# An antibody Fv against ribosomal RNA methyltransferase H 1

The target is ribosomal RNA large subunit methyltransferase H 1 from Thermoanaerobacter sp. Its binding site consists mostly of loops, with some strand and helix, and mixes charged and polar side chains with a hydrophobic patch.

Target sequence: MNYKVYATGNKIEKFYSDAIKEYQKRLNRFCNISFTNYKNPQQLPKQQIDKYYKIGILPSGKSLSSEELAEKIKELELSAKTDILIVIGNEEIPLNESISISPMEMSLGLASTILFEQLYRAYKILNNEPYHK

Starting Fv: VH: QVQLVQSGAEVKKPGASVKVSCKGSGYTFTDGFIHWVRQAPGQRLEWIGEIDPDDDKTRYNQKFKGRVTLTVDISASTAYMELSSLRSEDTAVYYCARVKMGKWYFDIWGQGTLVTVSS VL: DVVMTQSPLSLPVTPGEPASISCRSSQSLLTMTGIRFLNWYLQKPGQSPQLLIYGASFRFSGVPDRFSGSGSGTDFTLKISRVEAEDVGVYYCMQTYEPPNTFGQGTKVEIK

The predicted pose of the binder on its target:
Amino acid sequence: MNYKVYATGNKIEKFYSDAIKEYQKRLNRFCNISFTNYKNPQQLPKQQIDKYYKIGILPSGKSLSSEELAEKIKELELSAKTDILIVIGNEEIPLNESISISPMEMSLGLASTILFEQLYRAYKILNNEPYHK
Amino acid sequence: QVQLVQSGAEVKKPGASVKVSCKGSGYTFTDGFIHWVRQAPGQRLEWIGEIDPDDDKTRYNQKFKGRVTLTVDISASTAYMELSSLRSEDTAVYYCARVKMGKWYFDIWGQGTLVTVSS
Amino acid sequence: DVVMTQSPLSLPVTPGEPASISCRSSQSLLTMTGIRFLNWYLQKPGQSPQLLIYGASFRFSGVPDRFSGSGSGTDFTLKISRVEAEDVGVYYCMQTYEPPNTFGQGTKVEIK
């Protein structure tokens, strides 16, 4: 699985960036994952990306349990959708689907941190490793 | 209500400078870029530059290189555009406009400031 | 610089009739995320420009549904299904794909 995670909006505070880097490091055993924060969408990569399956992280998205997220990852892998683009905080991007972390409003940095922790949790579930529960 | 309110019209002589202000209200000023655009009489809109109020980073249209300076005063929720070495070709209406962080479009415009450069 | 070319430059219309404005960019405005960095603005007589359409096809809040945008990477269209008297003014396309941000020449829409 290859993930590109883009957060668009205000600058993410250092303590969130540090937390994201820690979970990214832990995730490297299971997948390739990158995180980039953009204030200005002109800085988004300009290359053709039709190969990417696009998932939005939006309050209006589908709510999933940690177990349901793990199953979603497995379904994507089995369907050969292994190049994943995750966009946090932007509804204007043409998405294949959207997922909700919470119906509550939260900062971009916190939402991104939770996403990374939940991805890590999902991979621990899929590999029957202790962490979840 | 979210709005941008600009300073009044100015009449300048060639070679002078002008400083136009743009005050934002009804939103957190650091949550959007301030862009500057001008329109000479009967001409298309022309982008001048942008400033990020959060970190003072600027980008300029190379046409205005060395003549334009964009600044902000966060405590006053106000952006400034200073254009120096004025020429008659600089006669235009100057607009400020906001782009919210993470967006790419001007959602709110100031009312415009007419700058007239004449001998 | 990305060159934006509009046609027609003048568009006299009869109220209730459709109108269509074309905008072409000198390069593709499509990004990795699928955003098309093309926006449409209307400048009514004596007013500041106002946003109509962003990302080629998204109507801005409060814009009537008679306005629609479409386009490829380089060819874009603004349509007004039924022109109203309040729709007169100059329409501009603008790209925000590559600095400097650039506008088309404008299309003046007026009542015949």

Numbering is sequential along each chain and follows no antibody scheme. Binder residues carry a VH or VL label, and unlabelled residues belong to the target. All structures and effects on binding are computed rather than measured. Each variant makes one edit to the current lead, the best design so far, and is compared with it.

## CDR-L1 and CDR-H2

VL T33L replaces a CDR-L1 threonine that rests against the target's Tyr6, Leu44 and Ile93. The predicted effect on binding is an improvement. The leucine stays against Leu44 and Ile93 but leaves Tyr6, and neighbouring VL Met32 loses contact with Tyr52. A larger, fully nonpolar side chain probably suits this hydrophobic patch, although the contacts alone show no gain. This variant becomes the current lead.

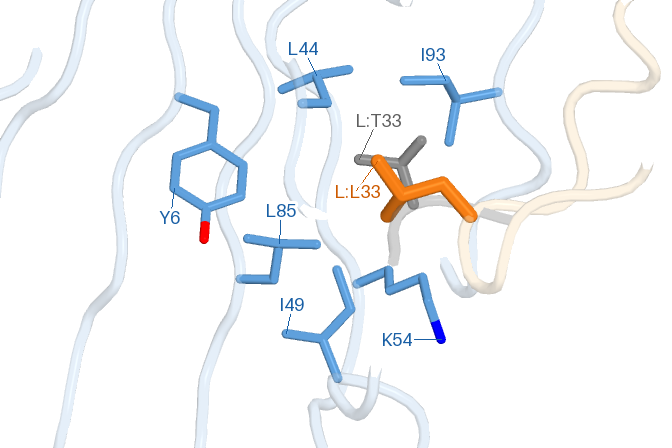
VL T33L, with the old side chain in gray, the new one in orange, and target residues including Tyr6, Leu44 and Ile93 in blue. In every panel, a dashed line is a polar contact in that particular model; the text goes by what most predictions agree on, which may be fewer bonds.

VH D54T removes a CDR-H2 aspartate that forms a salt bridge with Lys39. The computed call is that binding is flat. Threonine makes a hydrogen bond to the same lysine, which may be an adequate substitute while VH Asp52 supplies negative charge nearby. The current lead keeps VH Asp54.

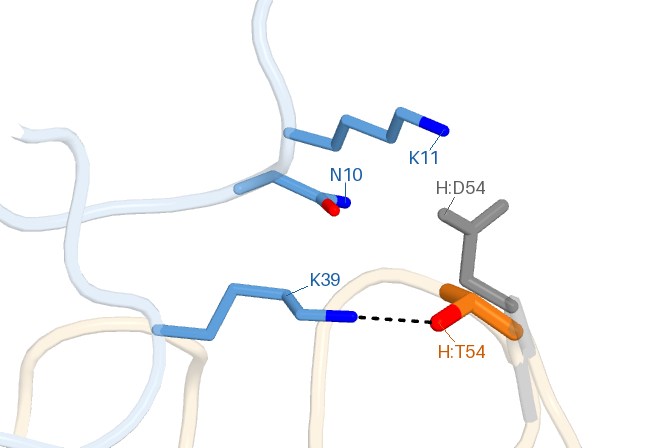
VH D54T beside target Asn10, Lys11 and Lys39.

VL M32D puts an acid in place of a CDR-L1 methionine that, in the current lead, lies against Ile49. In this binder, the edit is expected to improve binding. The aspartate touches Lys46, Gln47, Ile49 and Asp50, makes a main-chain hydrogen bond with the backbone of Lys46, and also bonds to the backbone of Gln48. VL Thr31 comes into contact with Lys46, while VL Glu98 loses its salt bridge to that lysine. The hydrogen bonds along the target loop seem to outweigh both this loss and the nearby like charge of Asp50. The edit is carried forward with VL T33L.

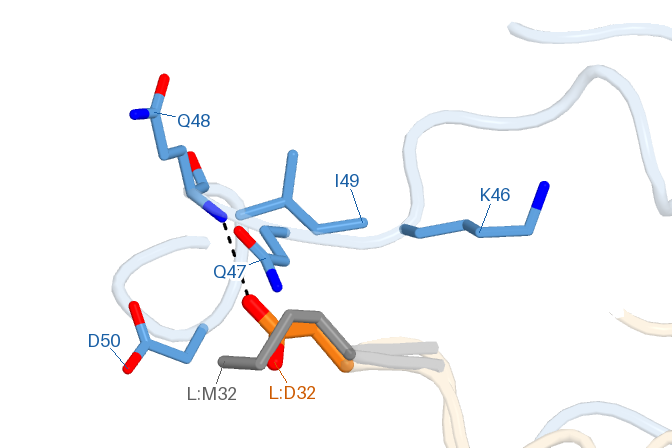
VL M32D with the target loop from Lys46 to Asp50.

VH D52E lengthens another CDR-H2 aspartate that pairs with Lys39. On this target, the prediction is impaired binding. Glutamate keeps the salt bridge and lies against the lysine, but VH Asp54 loses its own bridge to Lys39 and VH Asp31 loses a hydrogen bond to Asn10. Since the charge is unchanged, the extra methylene probably upsets the arrangement of the surrounding polar groups. The edit is dropped.

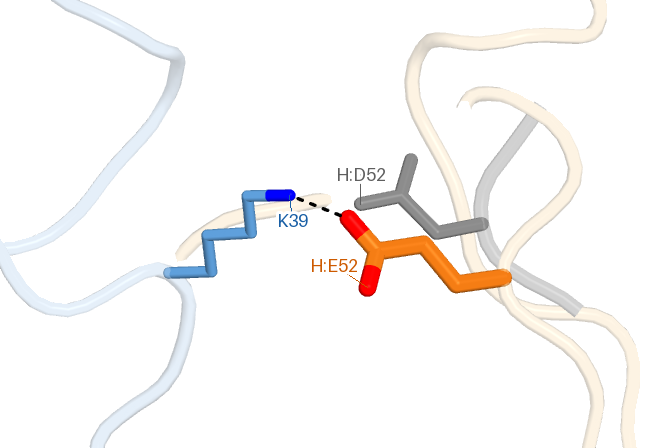
VH D52E next to target Lys39.

## Around the target's Lys39, Gln42 and Lys46

VH M101N changes a CDR-H3 methionine that sits against Gly9, Asn10 and Lys39. Modelled binding comes out level. Asparagine touches the same residues and adds a hydrogen bond to Asn10, while a salt bridge between VH Asp55 and Lys39 disappears. The gain and loss may cancel. VH Met101 stays.

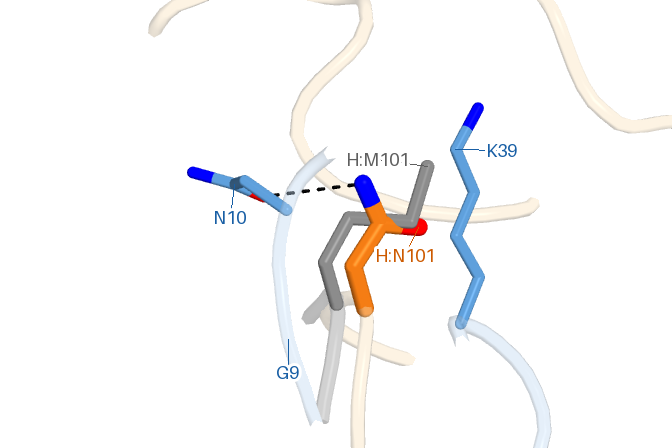
VH M101N among target Gly9, Asn10 and Lys39.

VL T31D places an aspartate where a CDR-L1 threonine touches Lys46. Introduced into the current lead, it is a predicted setback for binding. The new residue finds no stable partner on the target. VL Asp32 also loses its backbone hydrogen bond with Lys46, and VL Leu33 loses a contact with Lys54. Adjacent aspartates may repel each other and shift the loop, so placing an acid near a lysine does not guarantee a salt bridge. VL Thr31 is retained.

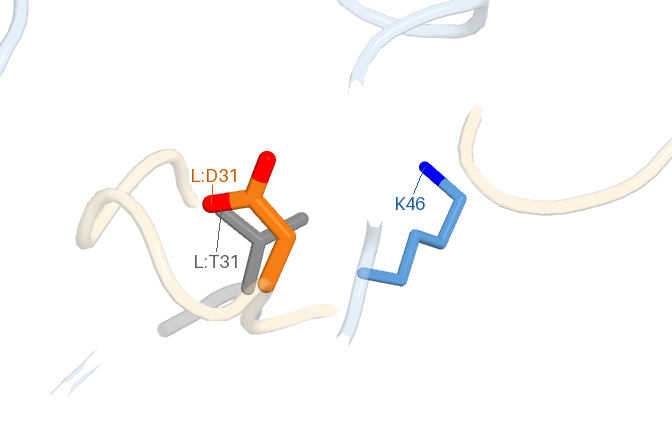
VL T31D shown with target Lys46.

VL T96N alters a CDR-L3 threonine whose backbone hydrogen-bonds to Gln42. For predicted binding, it is probably a wash. Asparagine preserves the bond, as is reasonable for an interaction that does not use the side chain. The current lead is unchanged.

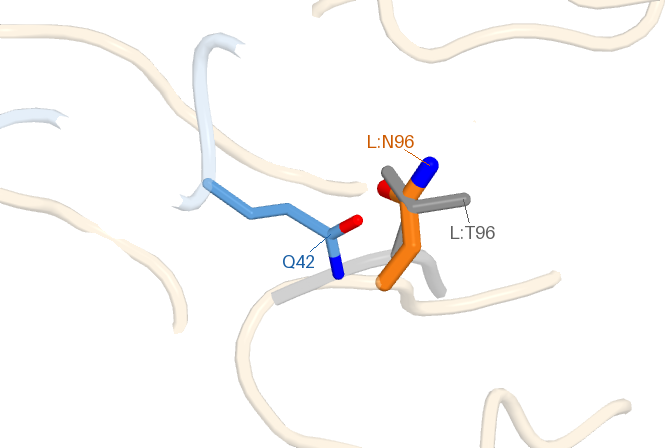
VL T96N near target Gln42.

VH G102S adds a side chain to a CDR-H3 glycine that hydrogen-bonds to Lys39, backbone to backbone. Here the computed call is that binding is down. Serine keeps that bond and touches Thr8, and VL Asp32 gains a hydrogen bond to the backbone of Asp50, but VH Met101 comes away from Gly9. With the main chains this close, even a small side chain may crowd the loop or disfavor a conformation open to glycine. The glycine is kept.

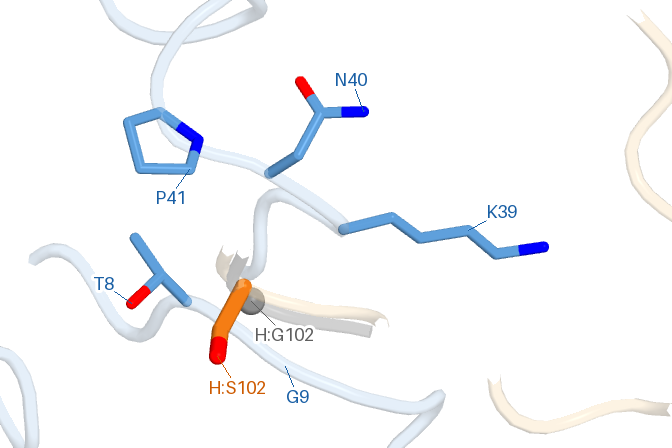
VH G102S with target Thr8, Gly9, Lys39, Asn40 and Pro41.

VH D52M swaps the CDR-H2 aspartate, still bridged to Lys39, for an uncharged side chain. In this Fv, the edit is expected to set binding back. Methionine only grazes the lysine, and VH Asp31 again loses its bond to Asn10, although VL Asp32 gains one to the backbone of Asp50. Together with VH D52E, this suggests that the position needs both a negative charge and a short reach. VH Asp52 remains.

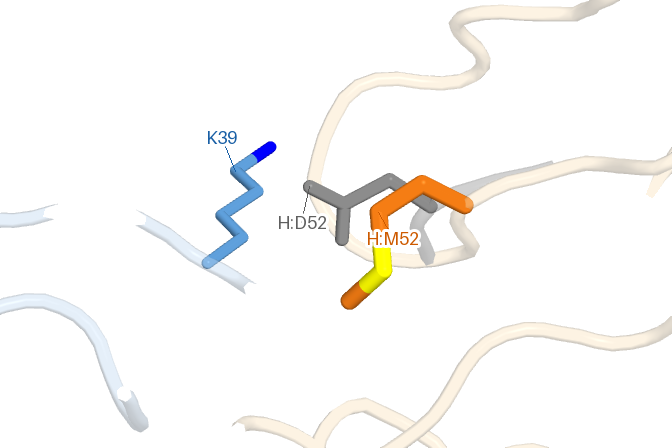
VH D52M beside target Lys39.

## The CDR-L3 tyrosine, CDR-H1 and CDR-H3

VL Y97F removes the hydroxyl from a CDR-L3 tyrosine that leans on Lys46. The prediction on this target is a probable wash. Phenylalanine holds the contact, and its backbone makes a hydrogen bond to the lysine. The hydroxyl appears to contribute little, and the edit is not carried forward.

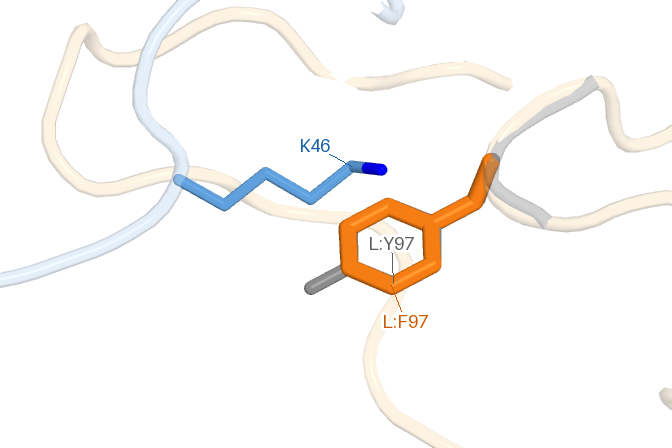
VL Y97F next to target Lys46.

VL Y97W gives the same position, where tyrosine meets Lys46, a larger ring system. The call for modelled binding is flat. Tryptophan rests on the lysine too and reaches no new partner, so its extra surface probably goes unused. The tyrosine stays.

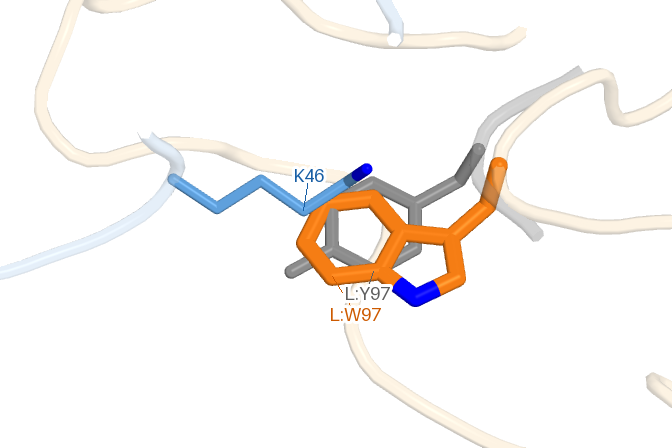
VL Y97W alongside target Lys46.

VH D31G strips the side chain from a CDR-H1 aspartate that hydrogen-bonds to Asn10. In the current lead, this is a neutral change for predicted binding. Glycine makes only glancing contact with Asn10. The lost bond is probably worth little, perhaps because water can satisfy the same groups. The current lead keeps VH Asp31.

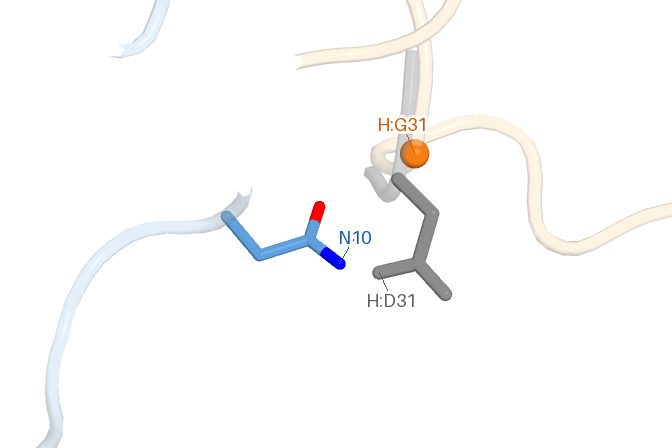
VH D31G near target Asn10.

VL Y97E replaces the aromatic ring lying against Lys46 with an acid. Its computed effect on binding is a wash. Glutamate forms a salt bridge and a backbone hydrogen bond to the lysine, while VL Leu33 loses contact with Lys54. Aromatic packing and charge pairing seem to serve about equally well here. The edit is not adopted.

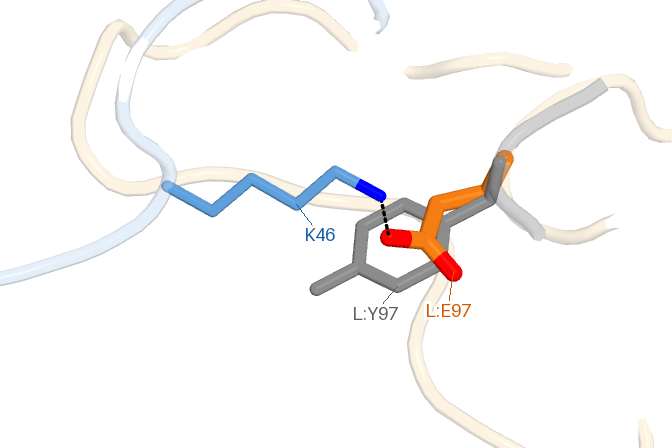
VL Y97E with target Lys46.

VH W104S shrinks a CDR-H3 tryptophan that contacts Pro41, Gln42 and Glu92. Introduced into this binder, it is a predicted improvement for binding. Serine touches only Pro41, and VL Leu33 gains contact with Tyr6 while leaving Lys54. The salt bridge from VH Lys103 to Glu92 is lost, as is the hydrogen bond from VH Asp31 to Asn10. These changes, mostly losses, do not readily explain the result. One possibility is that removing the bulky ring lets the Fv settle with less strain. This variant becomes the current lead.

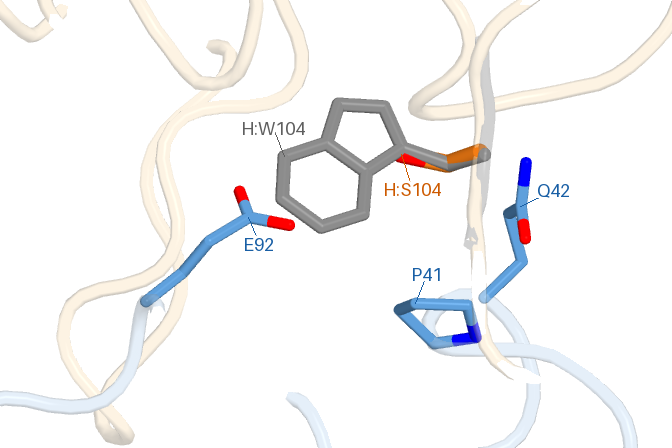
VH W104S among target Pro41, Gln42 and Glu92.

## The whole interface

The best design overall combines VL T33L/M32D with VH W104S. Its predicted binding is far better than that of the starting Fv, and its interface is modelled with confidence.

Final Fv: VH: QVQLVQSGAEVKKPGASVKVSCKGSGYTFTDGFIHWVRQAPGQRLEWIGEIDPDDDKTRYNQKFKGRVTLTVDISASTAYMELSSLRSEDTAVYYCARVKMGKSYFDIWGQGTLVTVSS VL: DVVMTQSPLSLPVTPGEPASISCRSSQSLLTDLGIRFLNWYLQKPGQSPQLLIYGASFRFSGVPDRFSGSGSGTDFTLKISRVEAEDVGVYYCMQTYEPPNTFGQGTKVEIK

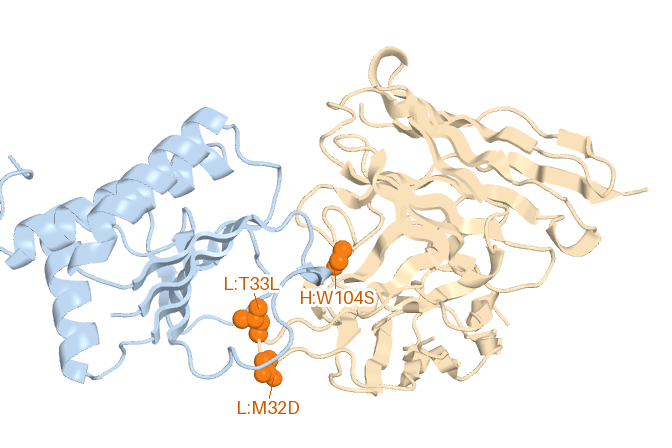
The final complex, with the target in pale blue, the binder in pale orange, and the side chains of VL T33L/M32D and VH W104S as orange spheres.

On the VH side, the predictions favor an acidic cluster around the target's Lys39, made of VH Asp52, Asp54 and Asp55, with VH Phe33 alongside. VH position 52 does best with aspartate, whereas VH position 54 tolerates a hydrogen-bonding threonine. In CDR-H3, glycine is preferred to serine at VH position 102, where the backbones meet, and serine to tryptophan at VH position 104, next to Pro41. Methionine and asparagine serve about equally at VH position 101.

On the VL side, they favor leucine at position 33 against the target's Tyr6, Leu44, Ile49 and Ile93, and aspartate at VL position 32 to hydrogen-bond with the backbone of Lys46 and Gln48. VL Ile35, Phe37, Tyr54 and Phe58 provide further packing but are untested. VL position 96 bonds through its backbone and accepts threonine or asparagine, while VL position 97 accepts an aromatic ring or glutamate.

The predictions argue against lengthening VH Asp52 or making it nonpolar, adding a side chain at VH Gly102, and placing another acid at VL position 31 beside VL Asp32.